Researcher: How does an antibody grip a helical surface where small alanines and a glycine sit among hydrophobic, polar and charged side chains? The target is a DUF982 domain-containing protein from Bradyrhizobium.

Its sequence is: MGWSAPFDTPIALPGRRELVTLRDAGAYIAALPTATQHRTEWQAAAEALLLVAEGGGDPMLARIGMMRALNAGKPAPVAEPRRKRARTYRLIR

The starting antibody Fv is: VH: EVQLVQSGAEVKKPGASVKVSCKASGYTIRDYGTHWVRQAPGQGLEWIGGIFLLYEETKYRQKFQGRVTMTADTSTSTVYMELSSLRSEDTAVYYCARIKLLALDGTDDDHLKVWGQGTLVTVSS VL: DVQVTQSPSSLSASVGDRVTITCRSSQSIDPSDGTSFISWYLHKPGKAPQLLIYEHTERASGVPDRFSGSGSGTDFTLTISSLQPEDFATYYCMQRGEYTATFGQGTKVEIK

This is the structural model for those sequences.
């Protein structure tokens, strides 16, 4: 039901990849190594994502969970999605 | 006990369709993805596509796009794969296999460890 | 999409031999960016494929210690340290994406 909902701003990943919808975030988490998925920050991200996608709520809550998990797992900030973000995420509806 | 039990063998003529079922027990099919893989005689394993009920998403290998449809009935815990416009080269054993989606507990995540027994589909004149 | 190529296509070996099968991907495999990882399967006629190794190196439950996986980037290896009679089979590497499961062409291992 809410899995097609877009984030207010796409989540930038390395390699110029973006997570545009809640579904994109779900697929990303599910493809992480099992040990990574069971880390506290990724468990929290997955729980927030499910709560918003299944039970409603502001996609920003899921976005915050994703960003916390991405930052906790890496020593550096997530790569900045310059041109593609401005054009892409506003048109996916 | 986690199991995938597939429908029985099928014999079809060129141009027909086949719908193979994959009945799951011991888990909730919505929480897992289901992949379909086939092996034609003398050939290797070939991925056909997958259905990911949690995300309401279905993906097909481009070779099969337009001829394959994957569906599910959660009330019977069954996933289906329908292949249309059958040709002789579609003769193969068709397998379903599950894959863990989101892991919300400490369980071991076995990627494509649980498989159905296979369904032989024979396409001949 | 990621393609994977196995080598060799077939081999013959004796019981007790060390066997090495390689898998090469068309692009780097990096779990940290969510793109995928490599698994290894054993397949015998009339049976469903059996998972041996997942996430590059992790042995599936019930799989004997003689099976091990290694590698990173584009090059991955399945090693059977001491081949047993029951190891006669075809072996597949598989690249798992978020929605995809791409198999190599297989390596047939025949016991001399």

Modeller: It has to cover nonpolar patches while giving any polar groups it buries a partner. All structures and binding changes here are computed predictions, not measurements. H: and L: mark the antibody's heavy and light chains, each numbered sequentially, and residues without a prefix belong to the target. Each variant is built on the reference, the best design so far.

Researcher: Do H:L104->I, L:R96->K and L:E98->A together do anything to binding?

Modeller: Yes, they weaken predicted binding. In CDR-L3, lysine loses the arginine's hydrogen bond to the A30 backbone, and alanine loses the glutamate's salt bridge with R17. H:104, in CDR-H3, only grazes the target either way, so the light-chain losses seem the likelier cause.

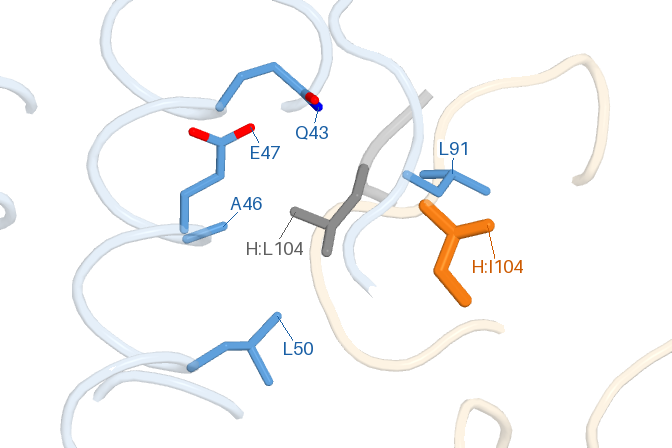
H:L104->I near Q43, A46, E47 and L50, with the old side chain gray, the new one orange and target residues blue. Here and below, any dashes link polar atoms that lie close in one sampled model; some don't hold up in repeat predictions, and the text doesn't count them.

Researcher: Does the L:E55->L variant outperform the reference?

Modeller: No, it is predicted to fall far short. This CDR-L2 glutamate rests against P33 and hydrogen-bonds to both the backbone and side chain of T34. A leucine side chain can make neither bond, which may be why no reliable complex emerges.

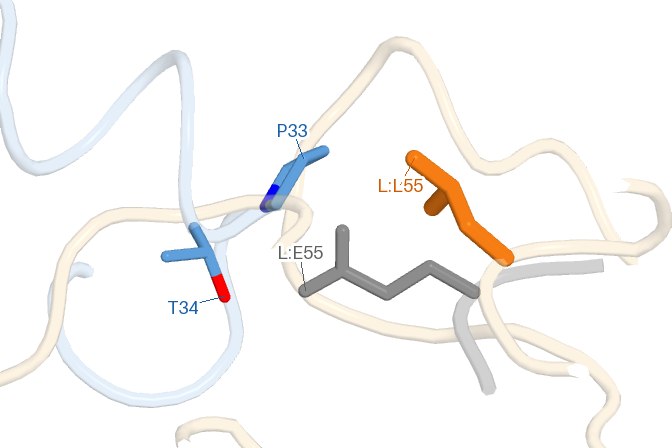
L:E55->L beside P33 and T34, overlaid on the reference pose.

Researcher: Give a verdict on H:D109->E with L:F37->Y: tighter, looser or the same?

Modeller: Much looser, as modelled. H:D109 has no steady contact, and L:F37 in CDR-L1 only brushes A31, L32 and P33. The variant cannot be placed with confidence, and those sparse contacts don't explain why.

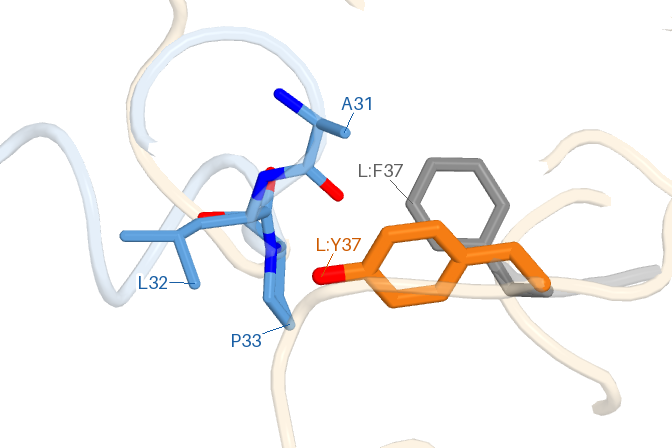
L:F37->Y near A31, L32 and P33, overlaid on the reference pose.

Researcher: Up, down or flat: binding after H:A103->D?

Modeller: Sharply down, in the prediction. The alanine's backbone hydrogen-bonds to Q43, whereas the aspartate variant has no dependable placement. An added charge may be hard to accommodate in this version of CDR-H3.

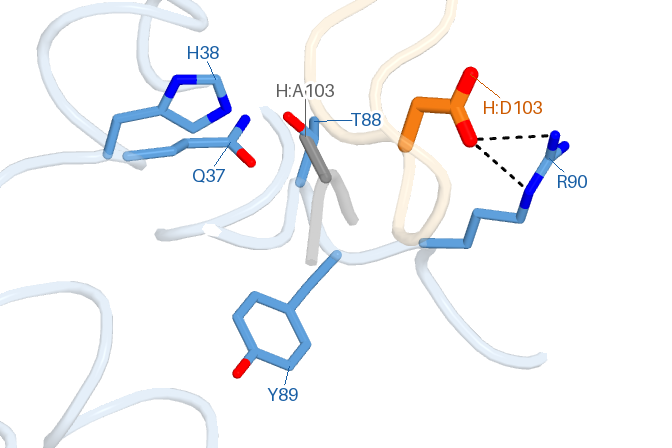
H:A103->D with Q37, H38, T88, Y89 and R90.

Researcher: Do H:L101->P, L:F37->W and L:E55->V change binding at all?

Modeller: Yes, they greatly weaken predicted binding and leave the docking uncertain. Valine cannot reproduce the glutamate's bonds to T34. The other two positions make only glancing contacts in the reference, though proline could distort CDR-H3 and tryptophan could crowd P33.

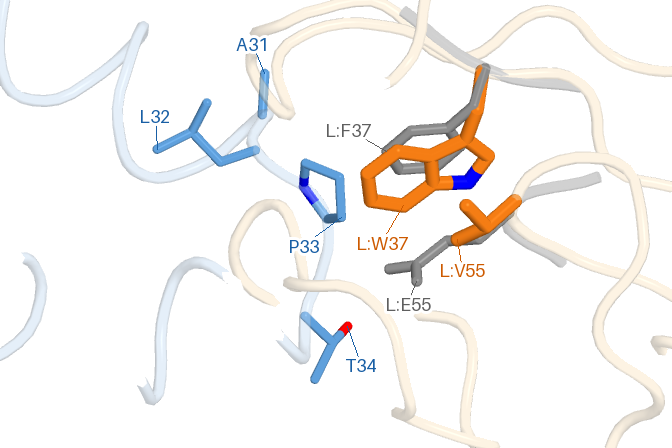
L:E55->V and L:F37->W near A31 through T34, overlaid on the reference pose.

Researcher: Is it correct to say that L:G34->P outperforms the reference?

Modeller: Yes, it does in the prediction, and it becomes the reference. The CDR-L1 glycine merely skims Y28, A31 and L32, while proline packs against Y28 and L32. Its ring adds nonpolar surface and may stiffen the loop, apparently outweighing the loss of L:R96's bond to the A30 backbone.

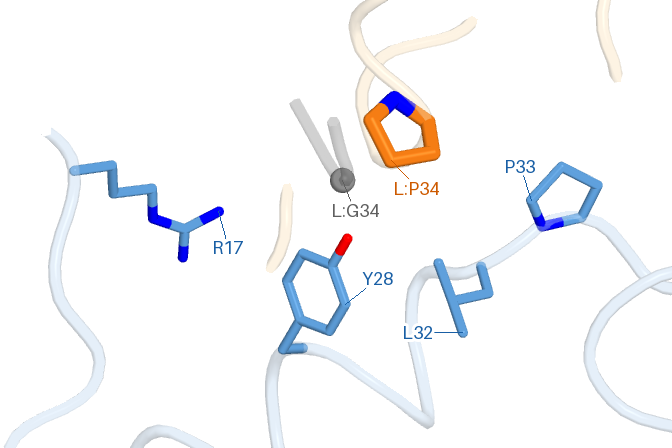
L:G34->P with R17, Y28, L32 and P33.

Researcher: Tighter, looser or the same with H:G106->S and L:F37->L?

Modeller: Tighter, as computed, and both carry forward. H:S106 makes a backbone hydrogen bond to H38, which glycine hardly reaches, and L:L37 keeps the packing on P33. Elsewhere, H:L102 gains W3 and L49 but leaves A30, and L:T35 meets L32, while H:L54 loses L50 and H:A103 loses its Q43 bond. Neither substitution can be credited alone.

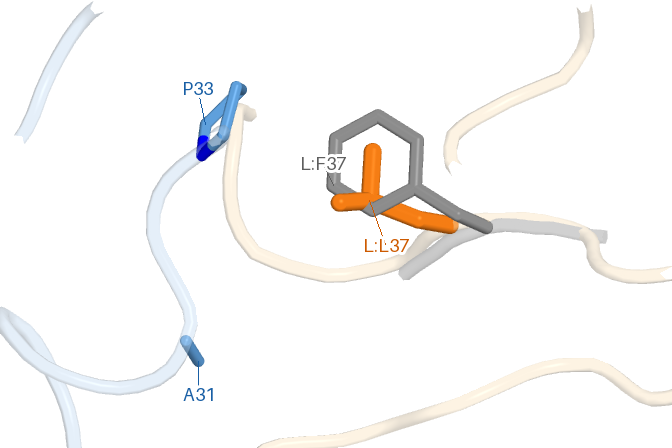
L:F37->L beside A31 and P33.

Researcher: Is binding up, down or flat after H:L101->W, H:D105->L and L:Y99->F?

Modeller: Far down, by prediction. In the reference, H:L101 grazes A30, the H:D105 backbone bonds to Q43, and L:Y99 lies against A27. New hydrophobic bulk might reshape CDR-H3, but without a trustworthy pose the cause stays open.

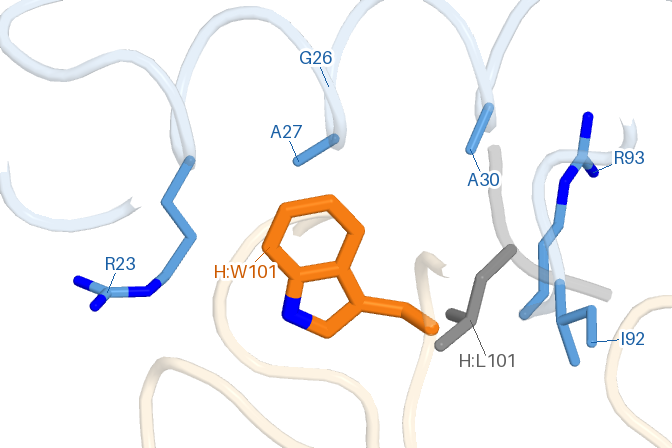
H:L101->W with R23, G26, A27 and A30.

Researcher: Do L:S32->R, L:D33->E and L:E55->Q affect binding?

Modeller: Yes, they are predicted to weaken it severely. The new CDR-L1 residues only brush the area around P14. Glutamine keeps the P33 packing and one bond to T34 but loses the bond to its backbone, suggesting that a carboxylate suits this spot better than an amide. H:L102 also shifts from A46 and L49 to G26 and A30.

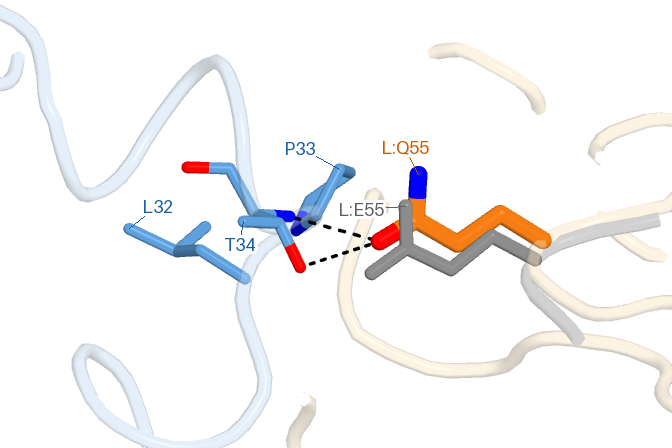
L:E55->Q beside L32, P33 and T34.

Researcher: Does a variant with H:E57->D, H:L101->F and L:S32->R beat the reference?

Modeller: No, its predicted binding is far worse. H:D57 gains a salt bridge with R23, H:F101 settles against A30, and L:R32 finds no steady partner, none of which explains the drop. The cost may lie elsewhere, as H:L102 loses W3 and L49 and L:T35 loses L32.

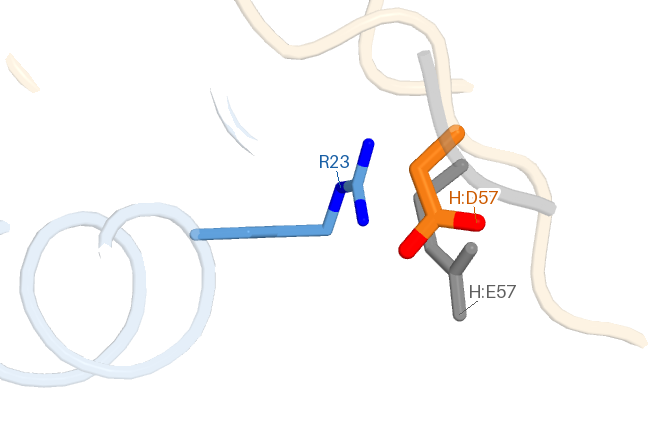
H:E57->D beside R23.

Researcher: What is the verdict on H:S106->N, L:E55->R and L:R96->Q?

Modeller: Much looser in the model, with no credible bound arrangement. The original residues hydrogen-bond to H38, T34 and A31 respectively, so several anchors are at risk together. Reversing the charge beside T34 is a plausible contributor.

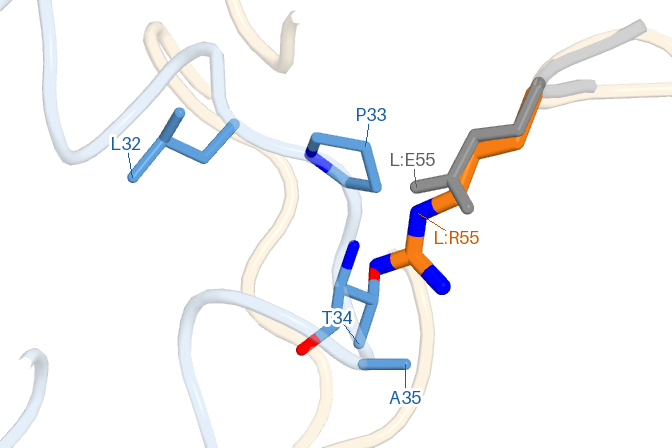
L:E55->R near L32 through A35, overlaid on the reference pose.

Researcher: Up, down or flat after H:Y55->E?

Modeller: Steeply down, as predicted. This CDR-H2 tyrosine covers W3, R23, G26 and A27, and hydrogen-bonds to R23 and G26. With glutamate the pose is unresolved, probably because a charged group replaces a broad ring on a largely nonpolar patch.

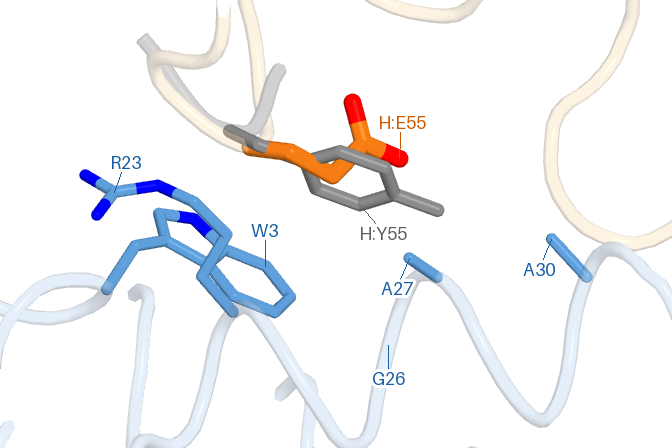
H:Y55->E among W3, R23, G26, A27 and A30, overlaid on the reference pose.

Researcher: Do H:L102->Y, H:L104->S and L:D30->I do anything to binding?

Modeller: Yes, modelled binding weakens greatly, and no convincing complex forms. H:L102 nestles among W3, I29, A46, L49 and L50, while H:L104 covers A46, E47 and L50. Tyrosine may be too large for the first site and serine too small and polar for the second. L:D30 has no steady contact to lose.

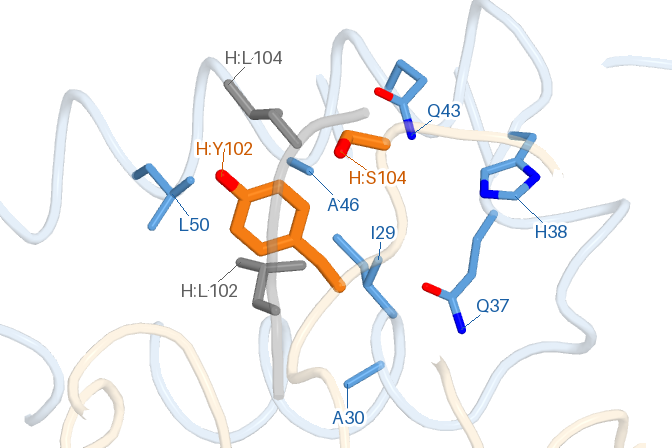
H:L102->Y and H:L104->S with I29, A30, Q43, A46 and L50.

Researcher: Is it correct that H:L101->I with L:E98->I outperforms the reference?

Modeller: No, it is predicted to underperform. L:I98 keeps the packing on A27, Y28 and A31 but cannot form the R17 salt bridge. H:I101 remains a marginal contact, while H:L102 loses W3, I29 and A46. Either loss could outweigh the Q43 bond that H:A103 regains.

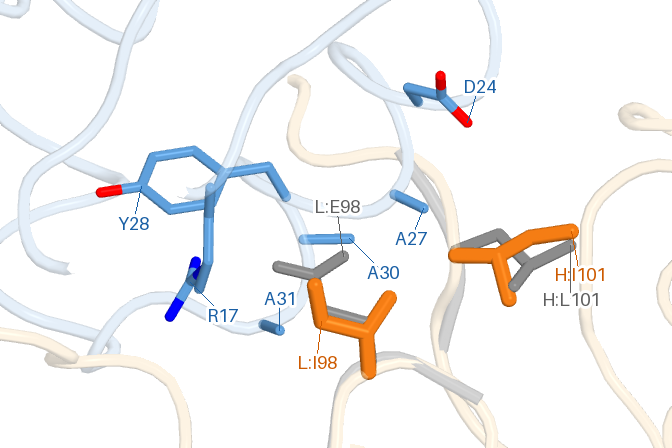
L:E98->I and H:L101->I with R17, A27, Y28, A30 and A31.

Researcher: Tighter, looser or the same for L:D30->W with L:E55->Y?

Modeller: Far looser, by prediction, and the antibody's placement is uncertain. L:D30 has no regular partner, so the simpler explanation is that bulky tyrosine disrupts the bonds to T34, although tryptophan may contribute.

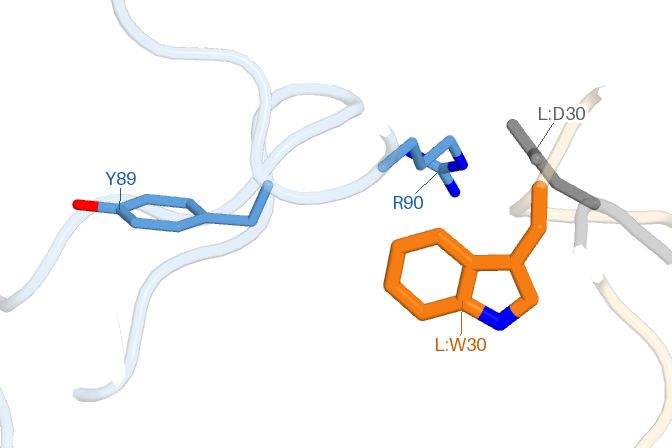
L:D30->W with Y89 and R90, overlaid on the reference pose.

Researcher: Which way does binding go after H:L102->G, L:S32->E and L:E55->D?

Modeller: A long way down, as computed. Glycine gives up the leucine's hydrophobic packing, and L:E32 only skims P14. The shorter aspartate keeps P33 and the T34 backbone bond but misses the T34 side chain. A new bond from H:H111 to T34 apparently cannot compensate.

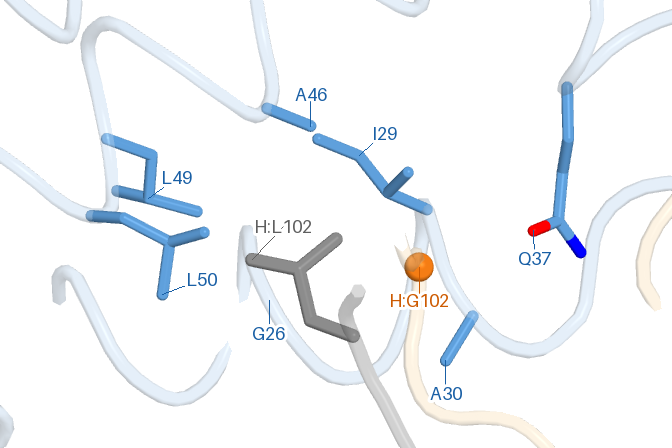
H:L102->G with I29, A30, A46, L49 and L50.

Researcher: Do H:Y55->F, H:A103->D and H:D110->N change binding at all?

Modeller: Yes, they strengthen predicted binding, and this variant becomes the reference. Phenylalanine loses the G26 hydrogen bond but keeps the ring's packing and adds A30. H:D103 bonds to H38 and, through its backbone, to Q37 and Q43. H:110, previously without a steady contact, now bonds to T34 and the backbones of A30 and L32. H:S106 and H:D108 gain contacts with H38, though H:L102 loses some packing.

Researcher: How does that square with H:A103->D on its own?

Modeller: Its surroundings differ. H:S106 is now present, and H:D110->N removes a negative charge from the same loop, which may make the aspartate easier to accommodate. No variant separates these effects.

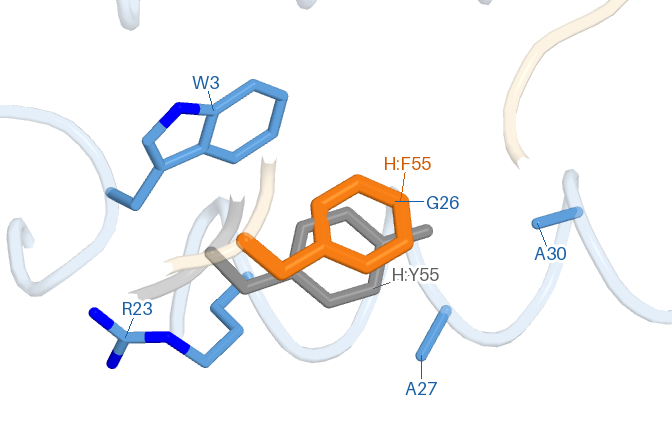
H:Y55->F among W3, R23, G26, A27 and A30.

Researcher: Does H:F55->K outperform that reference?

Modeller: No, it is expected to bind far more weakly, with no settled pose. Flexible, charged lysine probably cannot replace the ring's flat contact with W3, G26, A27 and A30, and R23 may repel it.

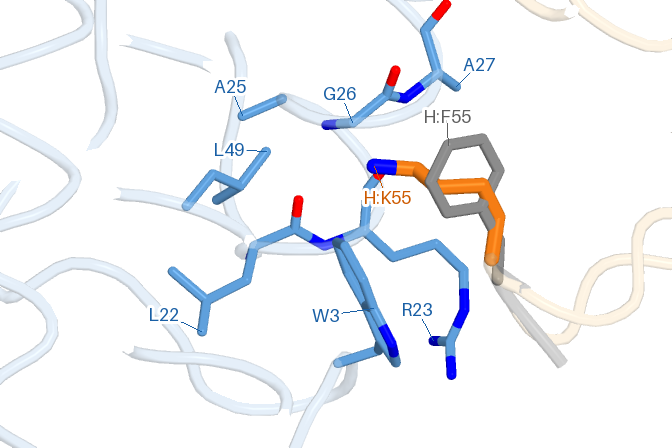
H:F55->K near W3, R23, G26 and A27, overlaid on the reference pose.

Researcher: Which design ranks best overall?

Modeller: The one carrying H:Y55->F, H:A103->D, H:G106->S, H:D110->N, L:G34->P and L:F37->L. Its predicted binding is far better than the start's, and its interface is confidently modelled.

Its sequence is: VH: EVQLVQSGAEVKKPGASVKVSCKASGYTIRDYGTHWVRQAPGQGLEWIGGIFLLFEETKYRQKFQGRVTMTADTSTSTVYMELSSLRSEDTAVYYCARIKLLDLDSTDDNHLKVWGQGTLVTVSS VL: DVQVTQSPSSLSASVGDRVTITCRSSQSIDPSDPTSLISWYLHKPGKAPQLLIYEHTERASGVPDRFSGSGSGTDFTLTISSLQPEDFATYYCMQRGEYTATFGQGTKVEIK

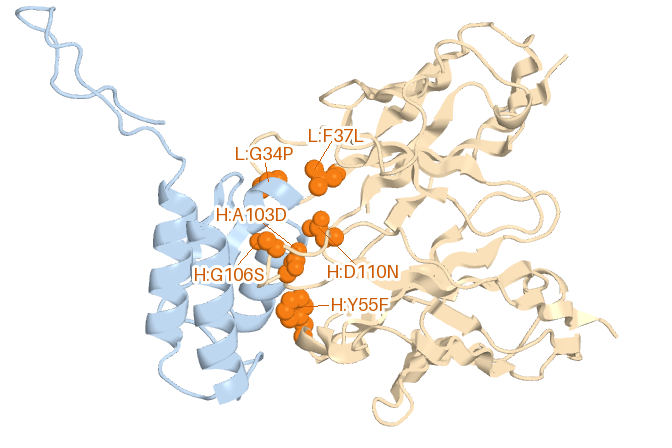
The whole final complex, with the target pale blue, the binder pale orange and side chains that differ from the start as orange spheres.

Researcher: So what does this target want from a binder?

Modeller: The predictions favor an aromatic ring at H:55 over W3, G26 and A27, with the hydroxyl dispensable. They favor leucines at H:102 and H:104 against the helices, and proline at L:34 near L32 and P33. Around that packing, they favor glutamate at L:55 for both bonds to T34, and glutamate at L:98 opposite R17. In the best design, H:D103, H:S106 and H:N110 jointly engage the stretch from A30 to Q43, L:R96 bonds to the A31 backbone, and H:R30 and H:E56 form salt bridges with E54 and R23.

The predictions argue against charge at H:55 and against replacing L:E55, the warnings best supported by single substitutions. Combined variants also caution against resizing H:L102 or losing the R17 salt bridge. Aspartate at H:103 fares well only alongside other changes, so it is best judged together with its loop.